Mutational analysis of a minibinder against the MPN domain of Rpic_2712

The target was the MPN domain of the UPF0758 protein Rpic_2712 from Ralstonia pickettii. Its site comprised a helix near the N terminus, neighboring strands and loops, with aromatic and aliphatic side chains lying among charged ones.

Target sequence: TFESAQSVKDFLRLTLGHRPHEVFACFFLDVRHRLIAWEELFRGTLTEARVYPREIAKRALHHNAAAVILAHNHPTGNTEPSESDVILTRELCRALAMLDVIVLDHMIVGRNHVYGFLEHGKM

Starting sequence of the 83-residue minibinder: DKELEKKVKKIMTEAAKIMADEDADDEALYNMKDKIPDLAQEIQEGIGEDDEKLEKLYRKVMAFLFEFVKKVAEKIDKRKKKQ

A model of the two together, with the target as the first chain:
């Protein structure tokens, strides 16, 4: 078993919560939900429009992942998902499901708080 | 690789000392929080097909990183409650 939801939130808060730029990252997990890799997929002032499902799919296939946990920070500190965040998450779930890769959660990271899509019914 | 195992031992020993030191300042904690992920990435980049030893080492380092982060988070949360 990988980690508890709270342990994942603590990790993300400390690794992404103080970044001055938007960072999109993934945990890649095997069929037993053991960690294969943690990757920051892009960094900088890029918009959400530059998070392409095909790029995430390429990394998932590279690692032979069975599941992923998605994460990104909001440099402002606000953790409420935007409508774009919700749409992207649904698109990623659909795209990765076609490749037998399950999106387990999407975490939005602020300065002192982490918002989980799964626990808020947004998945 | 013996060089990588030496590096892991050194970094994990240093981090354990910081975790045990209740008076460790925030700079020491933050400096170490970057070293452990960098080490994990180095191990991951060396993993080839059927490299069970390096995969086990990677999972060990990541499990330790999660424990280290948990301690840092608890320390920060306690400071906020005492204010």
């Amino acid at each position: 078993t990988f980690e508890s939801a709270q342990s994942v939130k603590d990790f993300l808060r400390l690794t992404l919560g103080h970044r001055p730029h938007e960072v999109f990252a993934c945990f890649f997990l095997d069929v037993r939900h053991r960690l294969i890799a943690w990757e920051e997929l892009f960094r900088g002032t890029l918009t959400e429009a530059r998070v392409y499902p095909r790029e995430i799919a390429k990394r998932a296939l590279h690692h032979n992942a069975a599941a992923v946990i998605l994460a990104h920070n909001h440099p402002t500190g606000n953790t409420e998902p935007s409508e774009s965040d919700v749409i992207l998450t649904r698109e990623l779930c659909r795209a990765l499901a076609m490749l037998d890769v399950i999106v387990l959660d999407h975490m939005i990271v602020g300065r002192n708080h982490v918002y989980g899509f799964l626990e808020h019914g947004k998945m | 690789d013996k060089e990588l195992e030496k590096k892991v031992k050194k970094i994990m020993t240093e981090a354990a000392k910081i975790m045990a030191d209740e008076d460790a300042d925030d700079e020491a904690l933050y400096n170490m929080k970057d070293k452990i992920p960098d080490l994990a990435q180095e191990i991951q980049e060396g993993i080839g097909e059927d490299d069970e030893k390096l995969e086990k080492l990677y999972r060990k380092v990541m499990a330790f990183l999660f424990e280290f982060v948990k301690k840092v988070a608890e320390k920060i949360d306690k400071r906020k409650k005492k204010q």

All structures and effects on binding were computed rather than measured. Each variant was made from, and compared with, the parent sequence, meaning the best design up to that point. All mutations were in the binder.

F66Y, in helix 3, was predicted to be severely damaging. The phenylalanine had packed against target F2, E3, S7, V8, F11 and F27, whereas the tyrosine variant could not be placed reliably. This largely nonpolar patch may accommodate an added hydroxyl poorly.

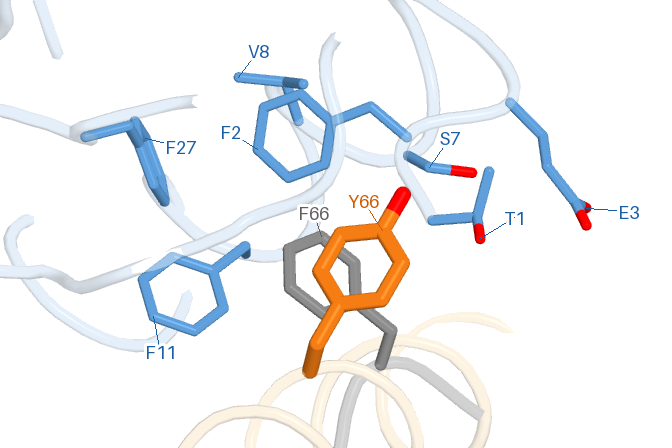
F66Y is shown with target F2, F11 and F27, with the old side chain gray, the new one orange and target residues blue. The close-ups each come from a single predicted structure, whose polar contacts are dashed; the description keeps to bonds found in a majority of the models.

The loop mutation G48D left predicted affinity essentially unchanged and was not kept. Neither glycine nor aspartate made a consistent contact with the target.

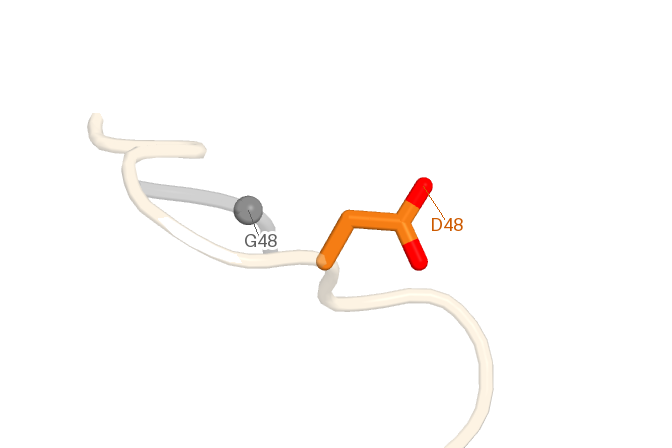
G48D is shown with no target residue close enough to be drawn.

With Y58F, in helix 3, predicted affinity decreased sharply. The tyrosine had lain against target L35, I36 and A37 and hydrogen-bonded to the backbone of W38. Phenylalanine lacks the hydroxyl for that bond, which may be why no dependable binding mode emerged.

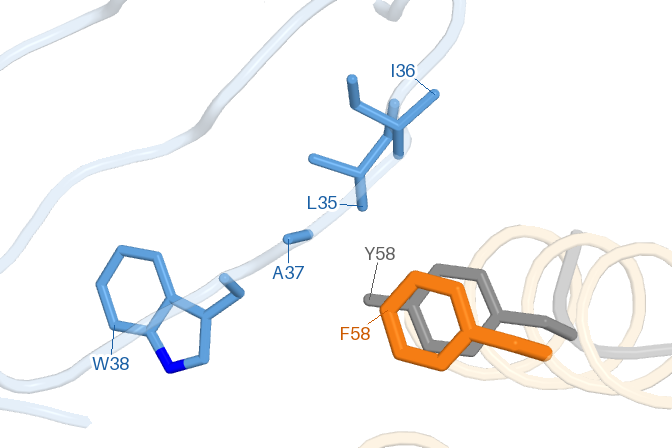
Y58F is shown with target L35, I36, A37 and W38.

I76G, further along helix 3, was expected to reduce affinity greatly. The isoleucine had only grazed target L14, yet the variant's position on the target became uncertain. Direct contact explained little, but glycine may have destabilized the helix or the binder's own packing.

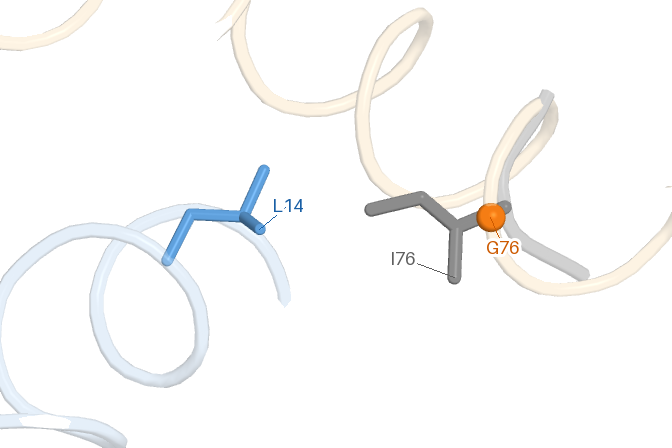
I76G is overlaid on the parent's pose, with target L14.

K33V, in helix 2, was predicted to bind much more tightly and became the parent sequence. Lysine had scarcely reached target L14, whereas valine packed against it, suggesting that a compact nonpolar group suited this leucine. Elsewhere, binder Y58 lost contact with target L35, and binder R59 no longer sat near the like-charged target R34.

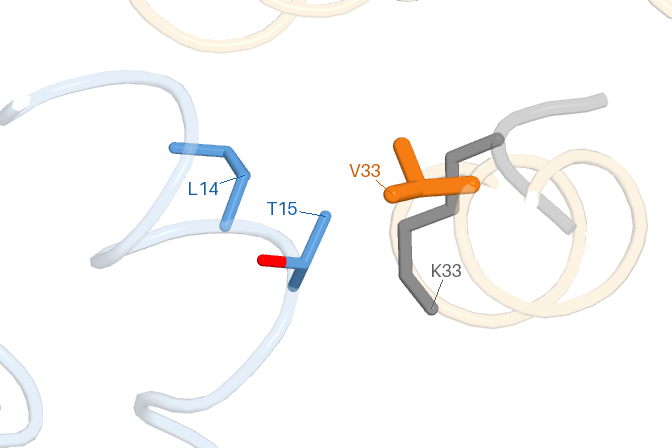
K33V is shown with target L14 and T15.

Together, Y30K in helix 2 and F66K were predicted to be highly damaging. Y30 had packed against target L14 and H18, and F66 against the patch around target F2, F11 and F27. No reliable complex was obtained. Burying a charge is generally costly, but the two lysines' effects could not be separated.

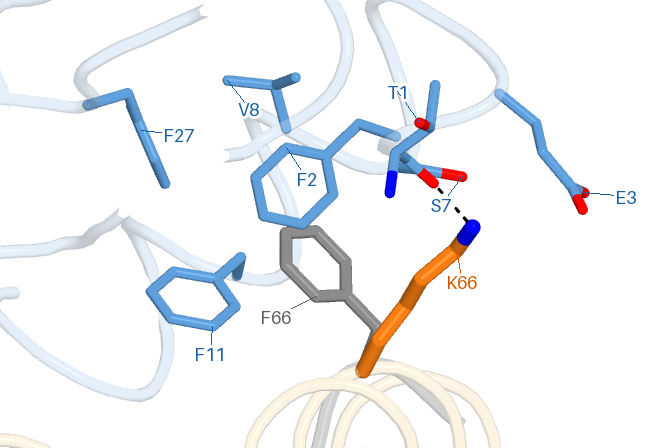
F66K is shown with target F2, F11, F27 and their neighbors.

Predicted affinity decreased with the helix 3 pair D77E and K80R. D77 had formed a salt bridge with target R13, while K80, also near R13, had hydrogen-bonded to target N112. Neither replacement held a steady contact, and binder A73 lost its packing against target D10. Since both charges were preserved, side-chain length and geometry probably mattered.

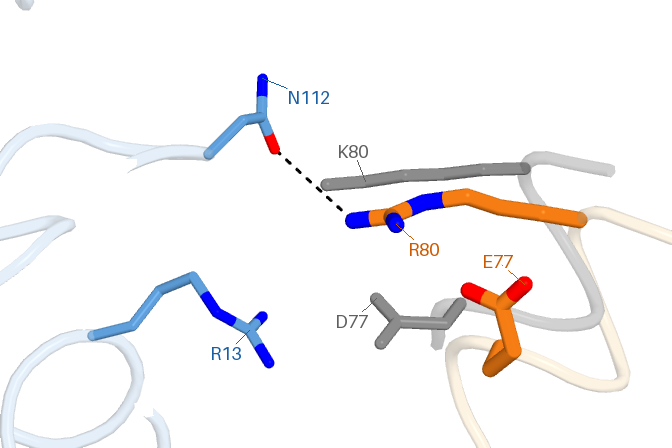
D77E and K80R are shown with target R13 and N112.

The variant combining Y30K with L65V in helix 3 was predicted to bind far more weakly. Lysine gave up the tyrosine's packing on target L14 and only brushed H18, while valine still contacted target F11. New contacts, including binder Y58 with target I36 and a salt bridge from binder R59 to target D30, did not compensate, and R59 again approached target R34. Loss of the aromatic ring was a plausible cause, although L65V may have contributed.

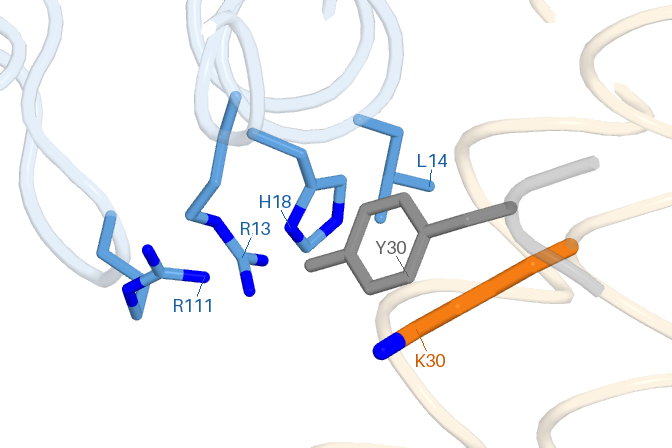
Y30K is shown with target R13, L14, H18 and R111.

V69T, in helix 3, increased predicted affinity and was carried forward. Threonine kept the valine's packing against target F11 and L14 but not D10, and binder F66 gained contact with target V8. A similarly shaped but more polar residue may suit this border between nonpolar and charged surface, although no new hydrogen bond to the target appeared.

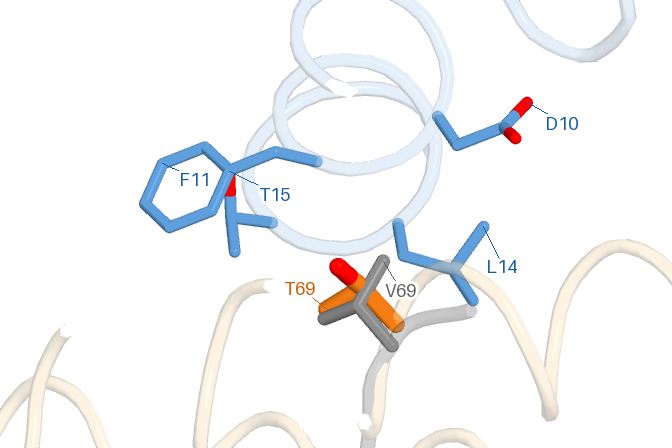
V69T is shown with target D10, F11, L14 and T15.

F66L was expected to reduce affinity. Leucine still reached target F2 and F11 but lost E3, S7, V8 and F27. Hydrophobicity alone thus seemed insufficient, with the broad ring covering more of the patch.

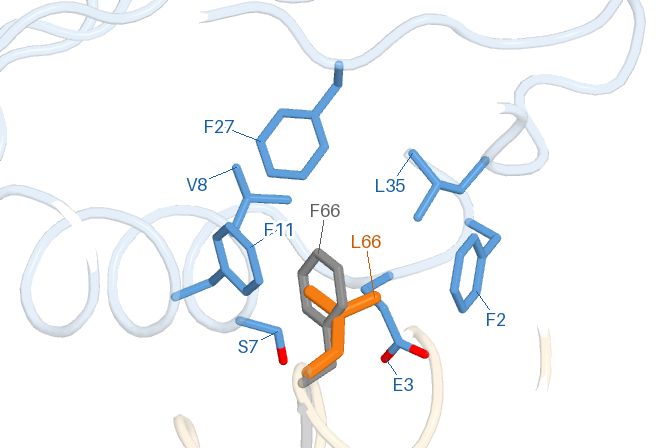
F66L is shown with target F2, V8, F11, F27 and their neighbors.

G48D, repeated in the current parent sequence, was predicted to be tolerated, without gain, and was not retained. The loop position again formed no lasting contact with the target.

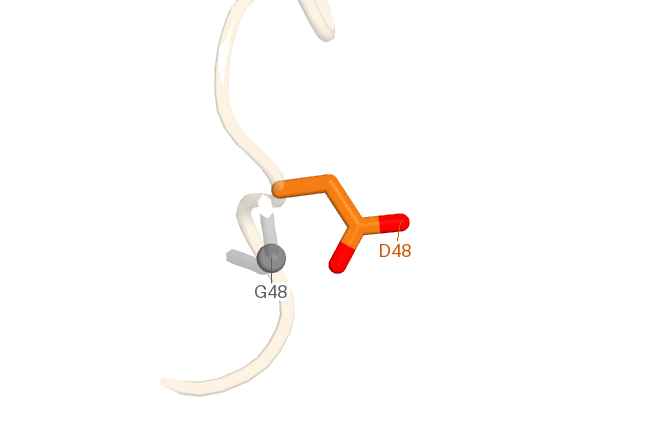
G48D is shown with no target residue in drawing range.

Y58F combined with K70G in helix 3 decreased predicted affinity. F58 packed against target L35, I36 and A37 but lacked the hydrogen bond to the W38 backbone, which binder Q44 now engaged. Binder M62 lost contact with target W38, while position 70 remained at the fringe of target D10. The missing hydroxyl, a glycine within the helix, or both could have been responsible.

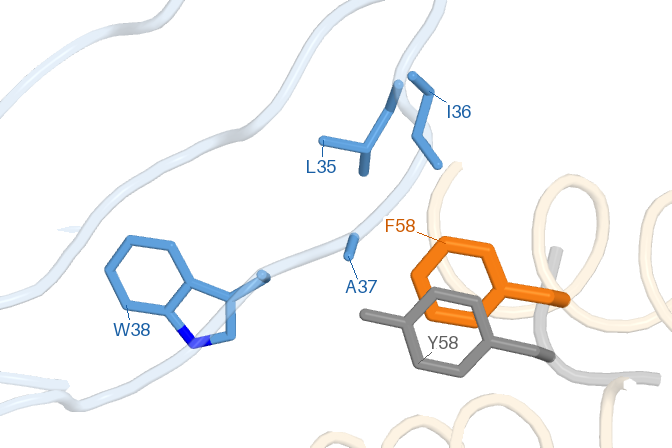
Y58F is shown beside target L35 through W38.

Q41H, in helix 2, had no appreciable effect on predicted affinity and was left out. Neither side chain engaged the target consistently.

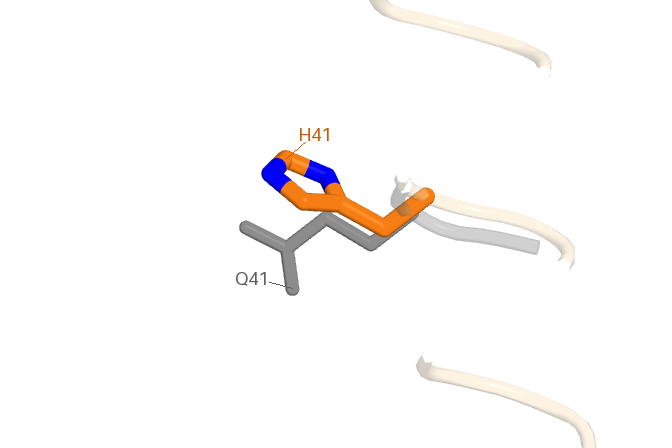
Q41H is shown with no target residue near enough to appear.

Y58W was predicted to be tolerated, with no clear gain, so the parent sequence kept tyrosine. Tryptophan lost the hydrogen bond to target W38 but extended the packing from A37 to L35 and I36. Binder Q44 gained contact with target A37 and hydrogen bonds to the W38 backbone and E39. The tyrosine's bond was therefore dispensable here, perhaps because the larger ring and Q44 together compensated.

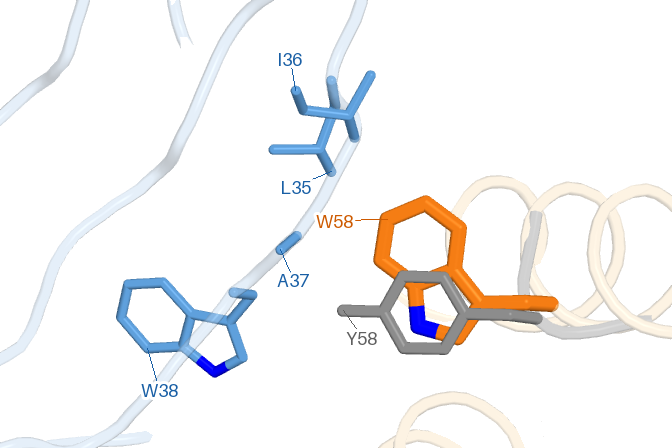
Y58W is shown with target L35, I36, A37 and W38.

A large decrease in predicted affinity followed the pairing of P37D in helix 2 with F66N. Proline had made only marginal contact with target T15, whereas F66 had covered the aromatic patch, and the variant had no well-defined placement. Other results at position 66 pointed to loss of the ring, but an effect of the aspartate could not be excluded.

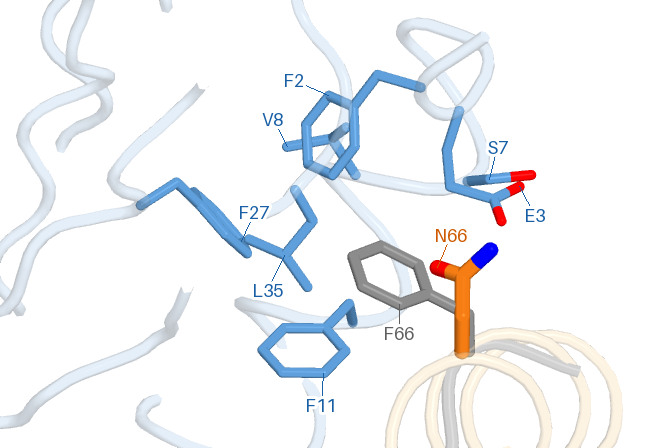
F66N is overlaid on the parent's pose, with target F2, F11, F27 and their neighbors.

A73R, in helix 3, was predicted to bind about as tightly as the parent sequence and was not adopted. Alanine had contacted target D10, and arginine added a salt bridge to it and packing against R13 and L14. The cost of ordering and desolvating a long, charged side chain may have offset these additions.

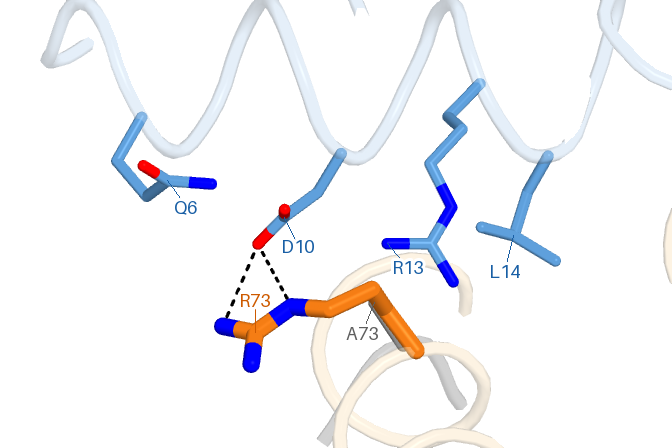
A73R is shown with target Q6, D10, R13 and L14.

P37N together with K82A in helix 3 was expected to enhance affinity, and both were kept. In place of the proline's glancing contact with target T15, asparagine hydrogen-bonded to target W38 and E40. Binder V33 and D34 gained packing against target T15 and H18, respectively, while binder F66 lost target S7 and V8. Position 82 had no steady contact before or after, making P37N the likelier contributor, although it was not tested alone.

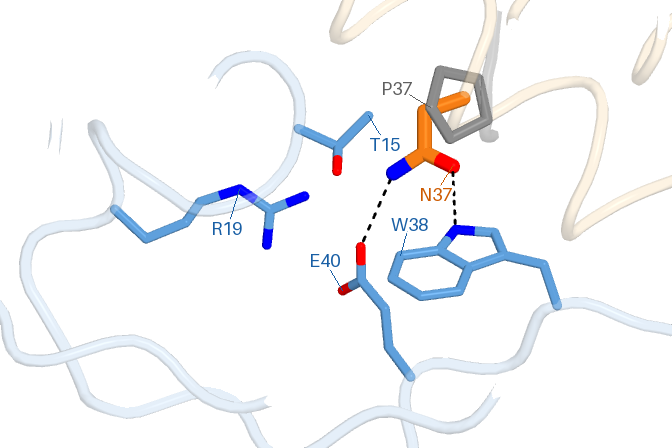
P37N is shown with target T15, R19, W38 and E40.

The combination of D34E in helix 2 and F66Y was predicted to be damaging. Glutamate lost the aspartate's hydrogen bond and packing with target H18. Tyrosine hydrogen-bonded to the backbone of target T1 and packed against F2, S7 and F11, but no longer E3 or F27. Either set of losses may have outweighed the new bond.

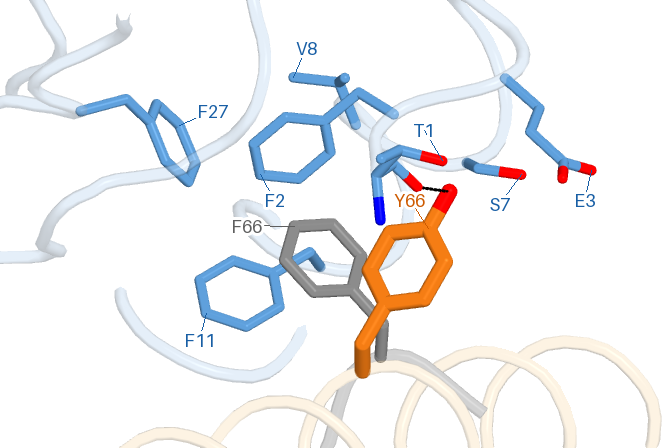
F66Y is shown with target T1, F2, S7, F11 and F27.

The best design overall carried K33V, P37N, V69T and K82A. It was predicted to bind much more tightly than the starting design, and its interface was modelled with confidence.

Final sequence: DKELEKKVKKIMTEAAKIMADEDADDEALYNMVDKINDLAQEIQEGIGEDDEKLEKLYRKVMAFLFEFTKKVAEKIDKRKKAQ

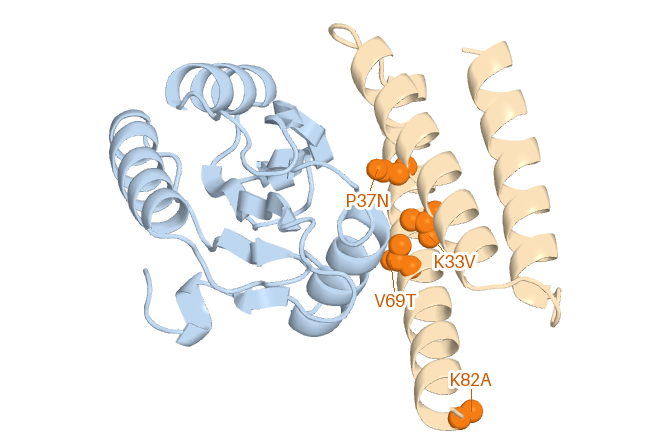
The final complex is shown with the target pale blue, the binder pale orange and side chains that differ from the start as orange spheres.

Overall, the predictions favored a nonpolar interface centered on target F11 and L14. Binder position 66 was best served by phenylalanine against target F2, F11 and F27, with binder M62 and L65 also covering F11. Around target L14, the favored binder residues were a compact valine at 33 and threonine at 69, alongside Y30 and V72. At the target strand bearing A37 and W38, binder position 58 suited tyrosine or tryptophan. The favored design also had polar partners around this center: binder D34 for target H18, N37 for target W38 and E40, D77 for target R13, and K80 for target N112.

The predictions disfavored every variant that replaced F66, put phenylalanine at 58 or lysine at 30, introduced glycine into helix 3, or lengthened the side chains at 34, 77 and 80, although several of these mutations were seen only in pairs. They offered no gain for the changes at noncontacting positions 41 and 48, or for the extra contacts of arginine at 73.